Engineer: A lysine on one strand of our target, a DUF4160 domain-containing protein from the FCB group, lies against the CDR3 loop of a nanobody.

The target sequence is: MPTLLILFGLRFYFYSNDHEPFHIHVESSDGIAKYGIENGEVLLIKNEGLKIKDLKLAESIIEENKEIFEKEWNRFFGKDA

The starting nanobody is: EVQLVESGGGVVQPGGSLRLSCAASGFTLSKVNSYWYRQAAGIERELIASISKKGGTDYVDSVKGRFTISRDNSENTMYLQMNSLRAEDTGLYYCTAQRDIDYGGGIITYMYWGQGTLVTVSS

Backbone model:
Amino acid sequence: MPTLLILFGLRFYFYSNDHEPFHIHVESSDGIAKYGIENGEVLLIKNEGLKIKDLKLAESIIEENKEIFEKEWNRFFGKDA
Amino acid sequence: EVQLVESGGGVVQPGGSLRLSCAASGFTLSKVNSYWYRQAAGIERELIASISKKGGTDYVDSVKGRFTISRDNSENTMYLQMNSLRAEDTGLYYCTAQRDIDYGGGIITYMYWGQGTLVTVSS
């Protein structure tokens, strides 16, 4: 799984399974969360174990980097990958 | 049909209390992770409380010790007890629930949102 960013004990990556829309996975020692982007907004889709403090931090980091993350996902799974 | 319906919002004085309800239909609330968000005017939605399917709870620091999330599985309803309310708690409160749907070839996750219930804390 390509790692996009590691920051503040959070690992941001995407899953190589392409049967779903673009999602960002966030991993910490506490668990894994998944975020999607709808109409330009970062949305929590699933959380297994992350605390709200880390969920809010992850959301802020994804919001700041969402265009770059989406570009990298498209490069891996689009026609240019 | 999946539906989440919030109720219990209203106007209260600072220091007052409200209990919000989130009634779920079309799925079993105790089998999913559920959340409360709030949104003040001109601000992004803020995740404030969570309850896991196993009953574990978590809160944002600004509400910790004042708000309590709970679930009544026999009524398929989630609650947010809000005590010691402050002006900054004013906003539209949403309940949400995440669901994983297995289609045999994979899992699709949906986050369902209610319509919101308004809480106004006026001095």

How do they meet?

Analyst: Structures and binding effects alike are computed estimates, with no experimental test behind them. Numbering runs sequentially along each chain, without an antibody scheme. That lysine, K46, forms a salt bridge with binder D100. Binder M111 rests on target L44 and I45, while binder L47, S50 and D58 gather around the target's helical I52.

Engineer: What does the binder swap N33→Y/D100→S do?

Analyst: N33 in CDR1 hydrogen-bonds to the backbone of target N47, and D100 pairs with target K46. Predicted binding is greatly reduced, and no reliable pose emerges. Both polar links are probably lost, though their shares can't be separated.

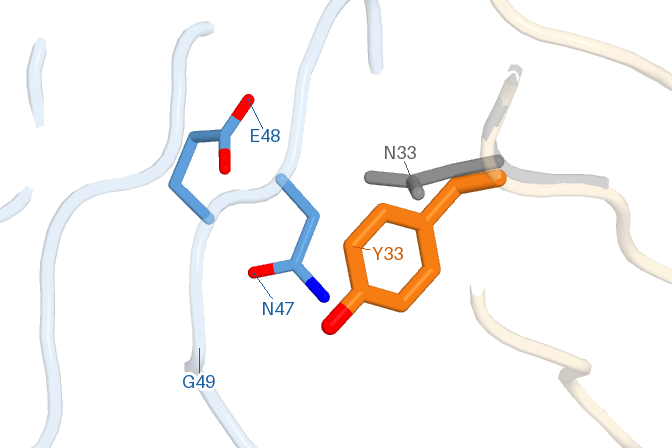
N33→Y near target N47, E48 and G49, with the old side chain gray, the new one orange and target residues blue. Only one of the repeated predictions is pictured each time, with dashes for its possible hydrogen bonds; the description keeps to bonds found in a majority of the models.

Engineer: And D58→E?

Analyst: D58 in CDR2 lies against target K51 and I52 and hydrogen-bonds to the latter's backbone. This design scores below the start. Glutamate keeps those contacts, and others appear, including hydrogen bonds from binder Y35 and Y37 to target N47 and E59. The contacts don't explain the decline.

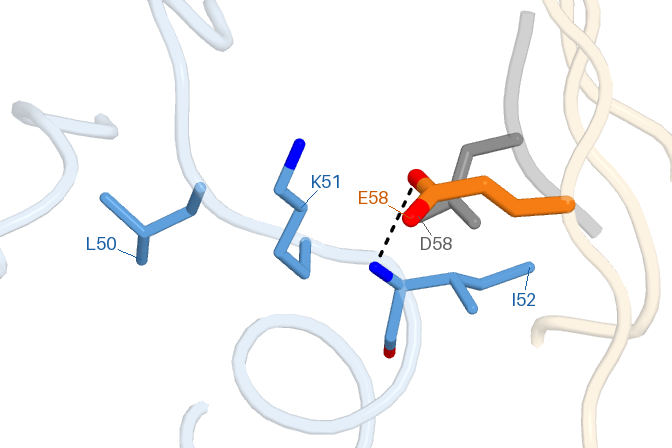
D58→E beside target L50, K51 and I52.

Engineer: What about Y103→T?

Analyst: Y103 in CDR3 has no lasting contact with the target. The swap is predicted to be helpful, making this the working design. Threonine finds no steady partner either, so direct contacts offer no explanation.

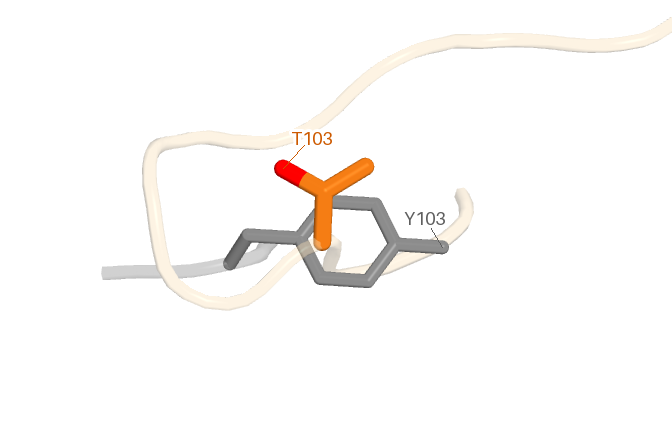
Y103→T, with no target residue near enough to draw.

Engineer: How does Q98→G/T109→Q fare?

Analyst: Both sit in CDR3. Q98 leans on target K46 and hydrogen-bonds to target E48 and the N47 backbone; T109 touches target I45 and K46. The pair scores far below the working design, with no dependable placement. Glycine cannot supply glutamine's side-chain bonds and may loosen the loop, although T109→Q could contribute.

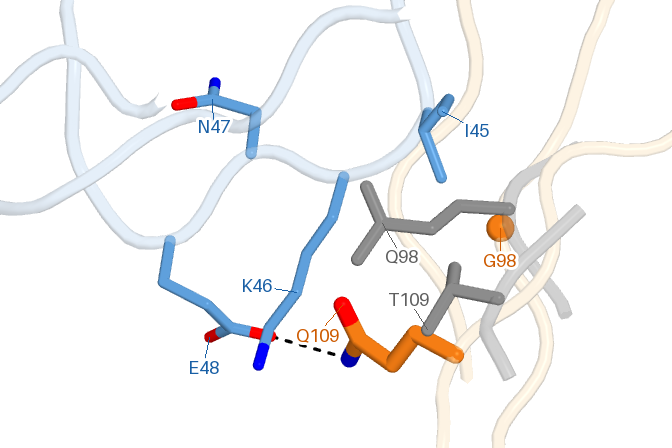
Q98→G/T109→Q with target I45, K46, N47 and E48.

Engineer: What happens with M111→L?

Analyst: M111 in CDR3 covers target L44 and I45. The predicted effect is negative. Leucine only grazes them, suggesting that a branched side chain, though also hydrophobic, lacks methionine's flexible reach toward this strand. Methionine stays.

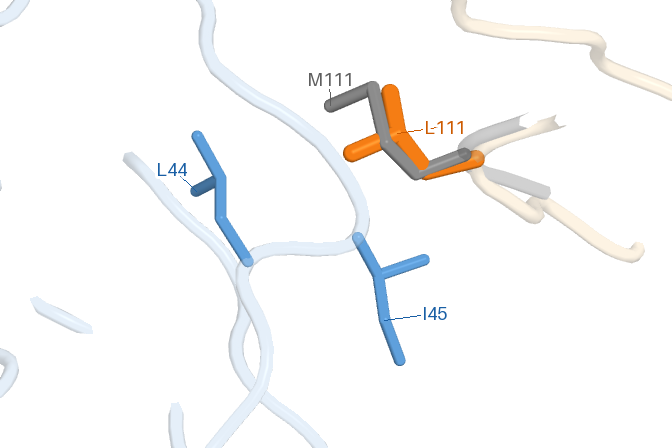
M111→L next to target L44 and I45.

Engineer: And D58→Y/Y59→F in CDR2?

Analyst: D58 holds its contacts with target K51 and I52, and Y59 just brushes that isoleucine. The design underperforms badly in silico, and its pose is uncertain. A bulky ring probably cannot reproduce aspartate's bond to the target backbone, but the loss of the Y59 hydroxyl may also count.

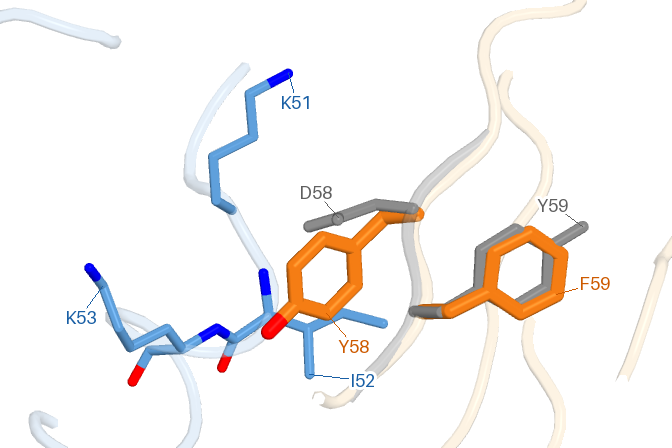
D58→Y/Y59→F laid onto the earlier design's pose, with target K51, I52 and K53.

Engineer: What comes of S50→I/Y59→D?

Analyst: S50 in CDR2 sits against target I52, which Y59 skims. Predicted binding is reduced. The new residues make similar contacts, and binder V60 now reaches target I52, but binder D58 loses target K51. Added bulk or a neighboring negative charge might displace that aspartate.

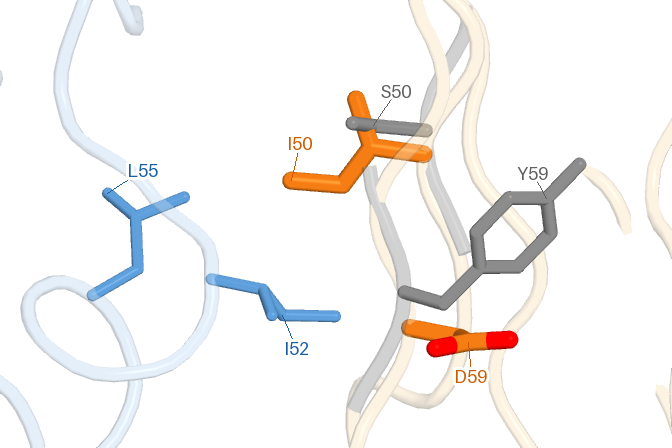
S50→I/Y59→D near target I52 and L55.

Engineer: How about Y59→H/I108→F?

Analyst: Y59 is at the fringe of target I52, and I108 in CDR3 has no steady partner. This scores below the working design. Histidine remains marginal, phenylalanine settles on the target loop at H19 and E20, and binder V60 gains contact with target I52. These added contacts leave the drop unexplained.

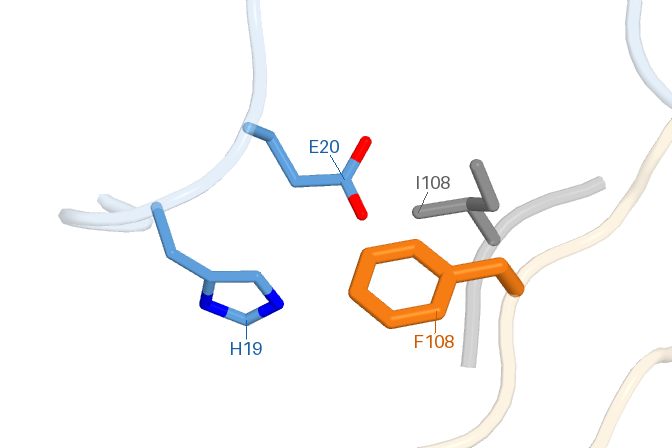
I108→F with target H19 and E20.

Engineer: What do the predictions say about Y35→I/D58→S?

Analyst: Y35 in CDR1 lightly touches target L44 and N47, while D58 bonds to the backbone of target I52. The swaps are predicted to be very harmful, leaving no trustworthy pose. Serine may be too short to replace the carboxylate, though removing the tyrosine ring could matter too.

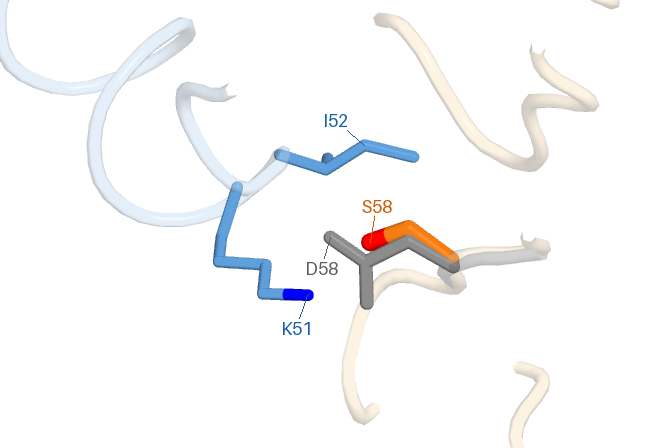
D58→S laid onto the earlier design's pose, beside target K51 and I52.

Engineer: And Q98→S/T109→R?

Analyst: Q98 and T109 together span the target strand from I45 to E48. The predicted effect is strongly negative, and the binder cannot be placed with confidence. Serine likely falls short of glutamine's partners, and arginine may be repelled by target K46. Neither cause is isolated.

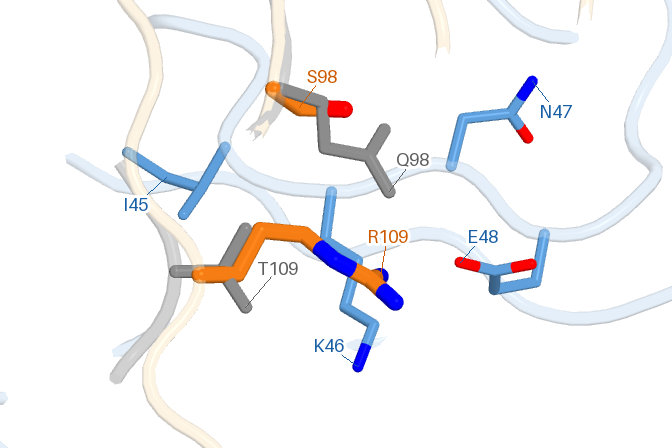
Q98→S/T109→R laid onto the earlier design's pose, with target I45, K46, N47 and E48.

Engineer: Where does Y110→L/M111→I land?

Analyst: Y110 in CDR3 grazes target I45, and M111 lies across target L44 and I45. It scores far below the working design, without a convincing pose. Isoleucine branches close to the backbone and may fit poorly where methionine extends, but the tyrosine could also be supporting the loop.

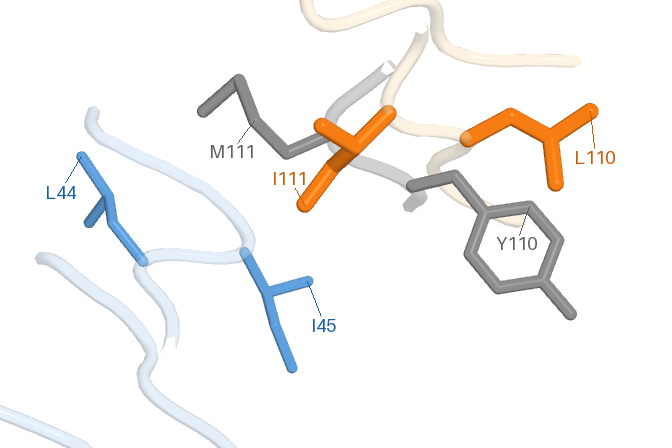
Y110→L/M111→I beside target L44 and I45.

Engineer: What about T109→E/M111→F?

Analyst: T109 meets target I45 and K46, alongside M111 on target L44 and I45. The pair underperforms in silico. Glutamate forms salt bridges with target K34 and K46 but approaches the like-charged target E20, while phenylalanine retains methionine's partners. Repulsion or the ring's rigid shape may outweigh the new bridges. The working design still carries only Y103→T.

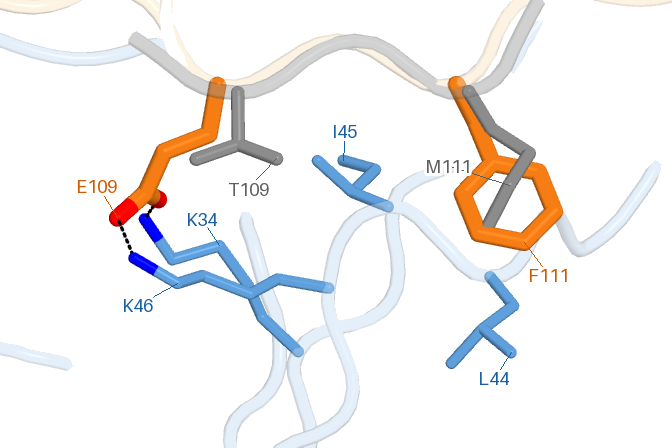
T109→E/M111→F among target K34, L44, I45 and K46.

Engineer: How does I101→V/I108→T fare?

Analyst: Neither CDR3 isoleucine touches the target consistently. Predicted binding is improved, and both swaps join the working design. V101 still has no steady partner, and T108 just brushes target E20. A smaller, polar residue may suit that charged edge, but so faint a contact explains little, and either swap could be responsible.

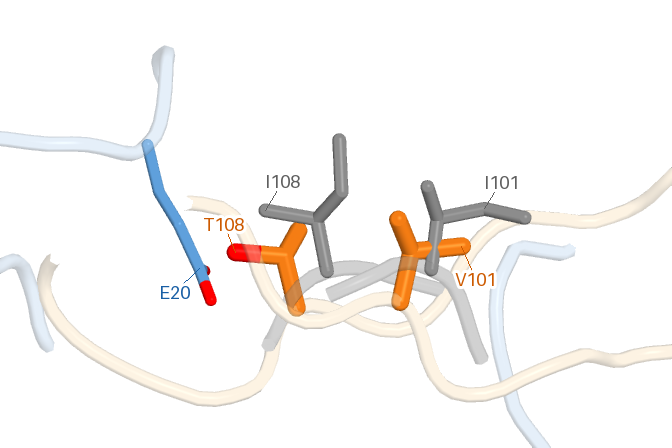
I101→V/I108→T with target E20.

Engineer: And K31→D/T109→S?

Analyst: K31 in CDR1 makes no lasting target contact, and T109 now rests on target K46. The pair outperforms the working design in silico and is carried forward. D31 remains unengaged, while S109 keeps target K46 and adds a backbone hydrogen bond to target E20. Dropping threonine's methyl may let the loop settle closer, though the charge reversal could also help.

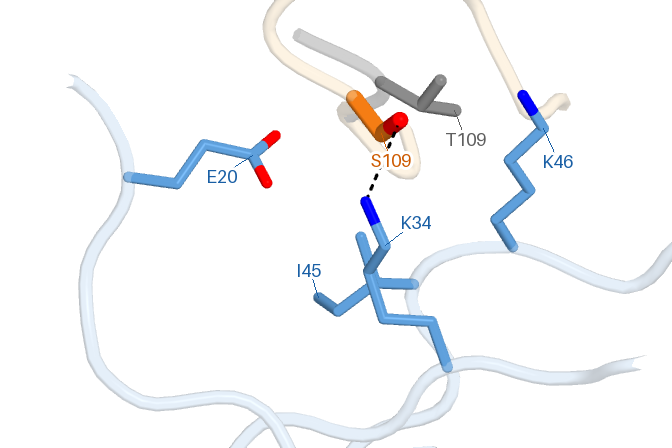
T109→S among target E20, K34, I45 and K46.

Engineer: What does Q98→D/G106→P do?

Analyst: Q98 bonds to target E48 and the N47 backbone, and G106 in CDR3 skims target H19. Predicted binding is sharply reduced. Aspartate touches target K46 but loses those bonds, and proline has no steady contact. The pose shifts: binder R99, Y110 and W113 pick up target I45, P21 and L43, while binder D100 and S109 lose target K46 and binder D58 loses target K51. Aspartate's shortness and lack of a side-chain donor are plausible causes, as is proline's stiffness.

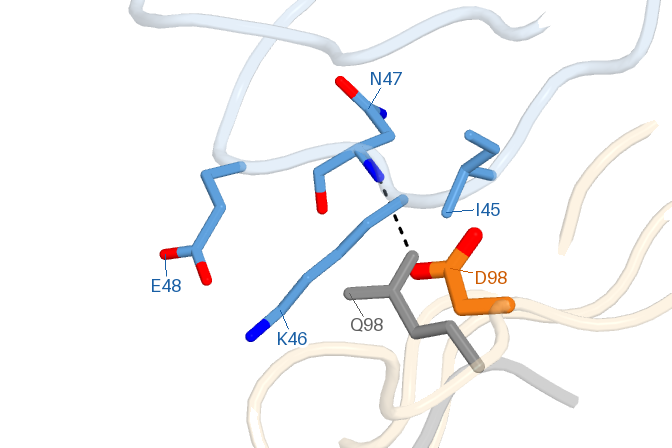
Q98→D near target I45, K46, N47 and E48.

Engineer: What happens with M111→V?

Analyst: M111 still covers target L44 and I45. This swap is predicted to be very harmful. Valine scarcely reaches them, and binder Q98 loses its bond to target E48 while gaining contact with target I45. Binder Y35 also gains a bond to target N47. A short, branched side chain probably leaves the hydrophobic patch underfilled.

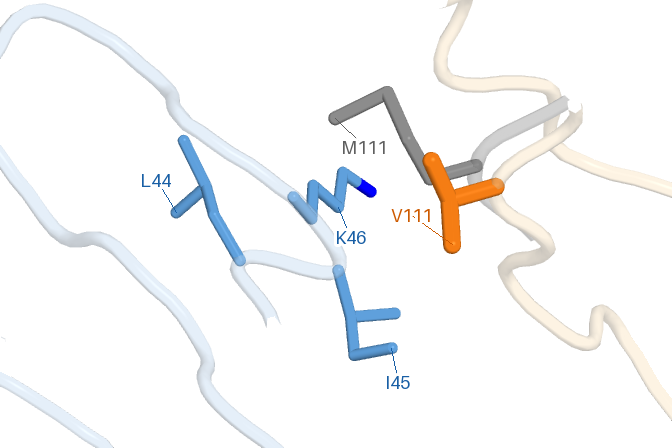
M111→V beside target L44, I45 and K46.

Engineer: Which design comes out best overall?

Analyst: The one carrying K31→D/I101→V/Y103→T/I108→T/T109→S, which scores far above the start and has a confidently predicted interface.

Its sequence is: EVQLVESGGGVVQPGGSLRLSCAASGFTLSDVNSYWYRQAAGIERELIASISKKGGTDYVDSVKGRFTISRDNSENTMYLQMNSLRAEDTGLYYCTAQRDVDTGGGITSYMYWGQGTLVTVSS

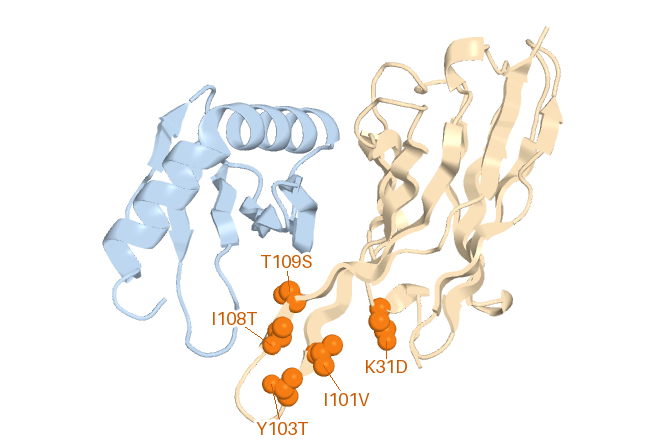
The whole final complex, with the target pale blue, the binder pale orange and side chains that differ from the start as orange spheres.

Engineer: So what does this target want from a binder?

Analyst: The predictions favor a long, flexible methionine at binder position 111 over target L44 and I45, and aspartate at 58 against the backbone of target I52. Single swaps support both. Paired swaps suggest keeping binder Q98 and N33 as amides that bond to the target strand, and D100 as the acid facing target K46. They also favor small polar residues at binder 108 and 109, near target E20.

Binder L47 and S50 cover target I52, and framework R45 and E46 form salt bridges with target E41 and K56, though no swap isolates their worth.

The predictions argue against branched replacements for M111, shortening Q98 and resizing D58. Extra contacts alone are a poor guide, since designs that gain hydrogen bonds, salt bridges or aromatic packing can still score lower.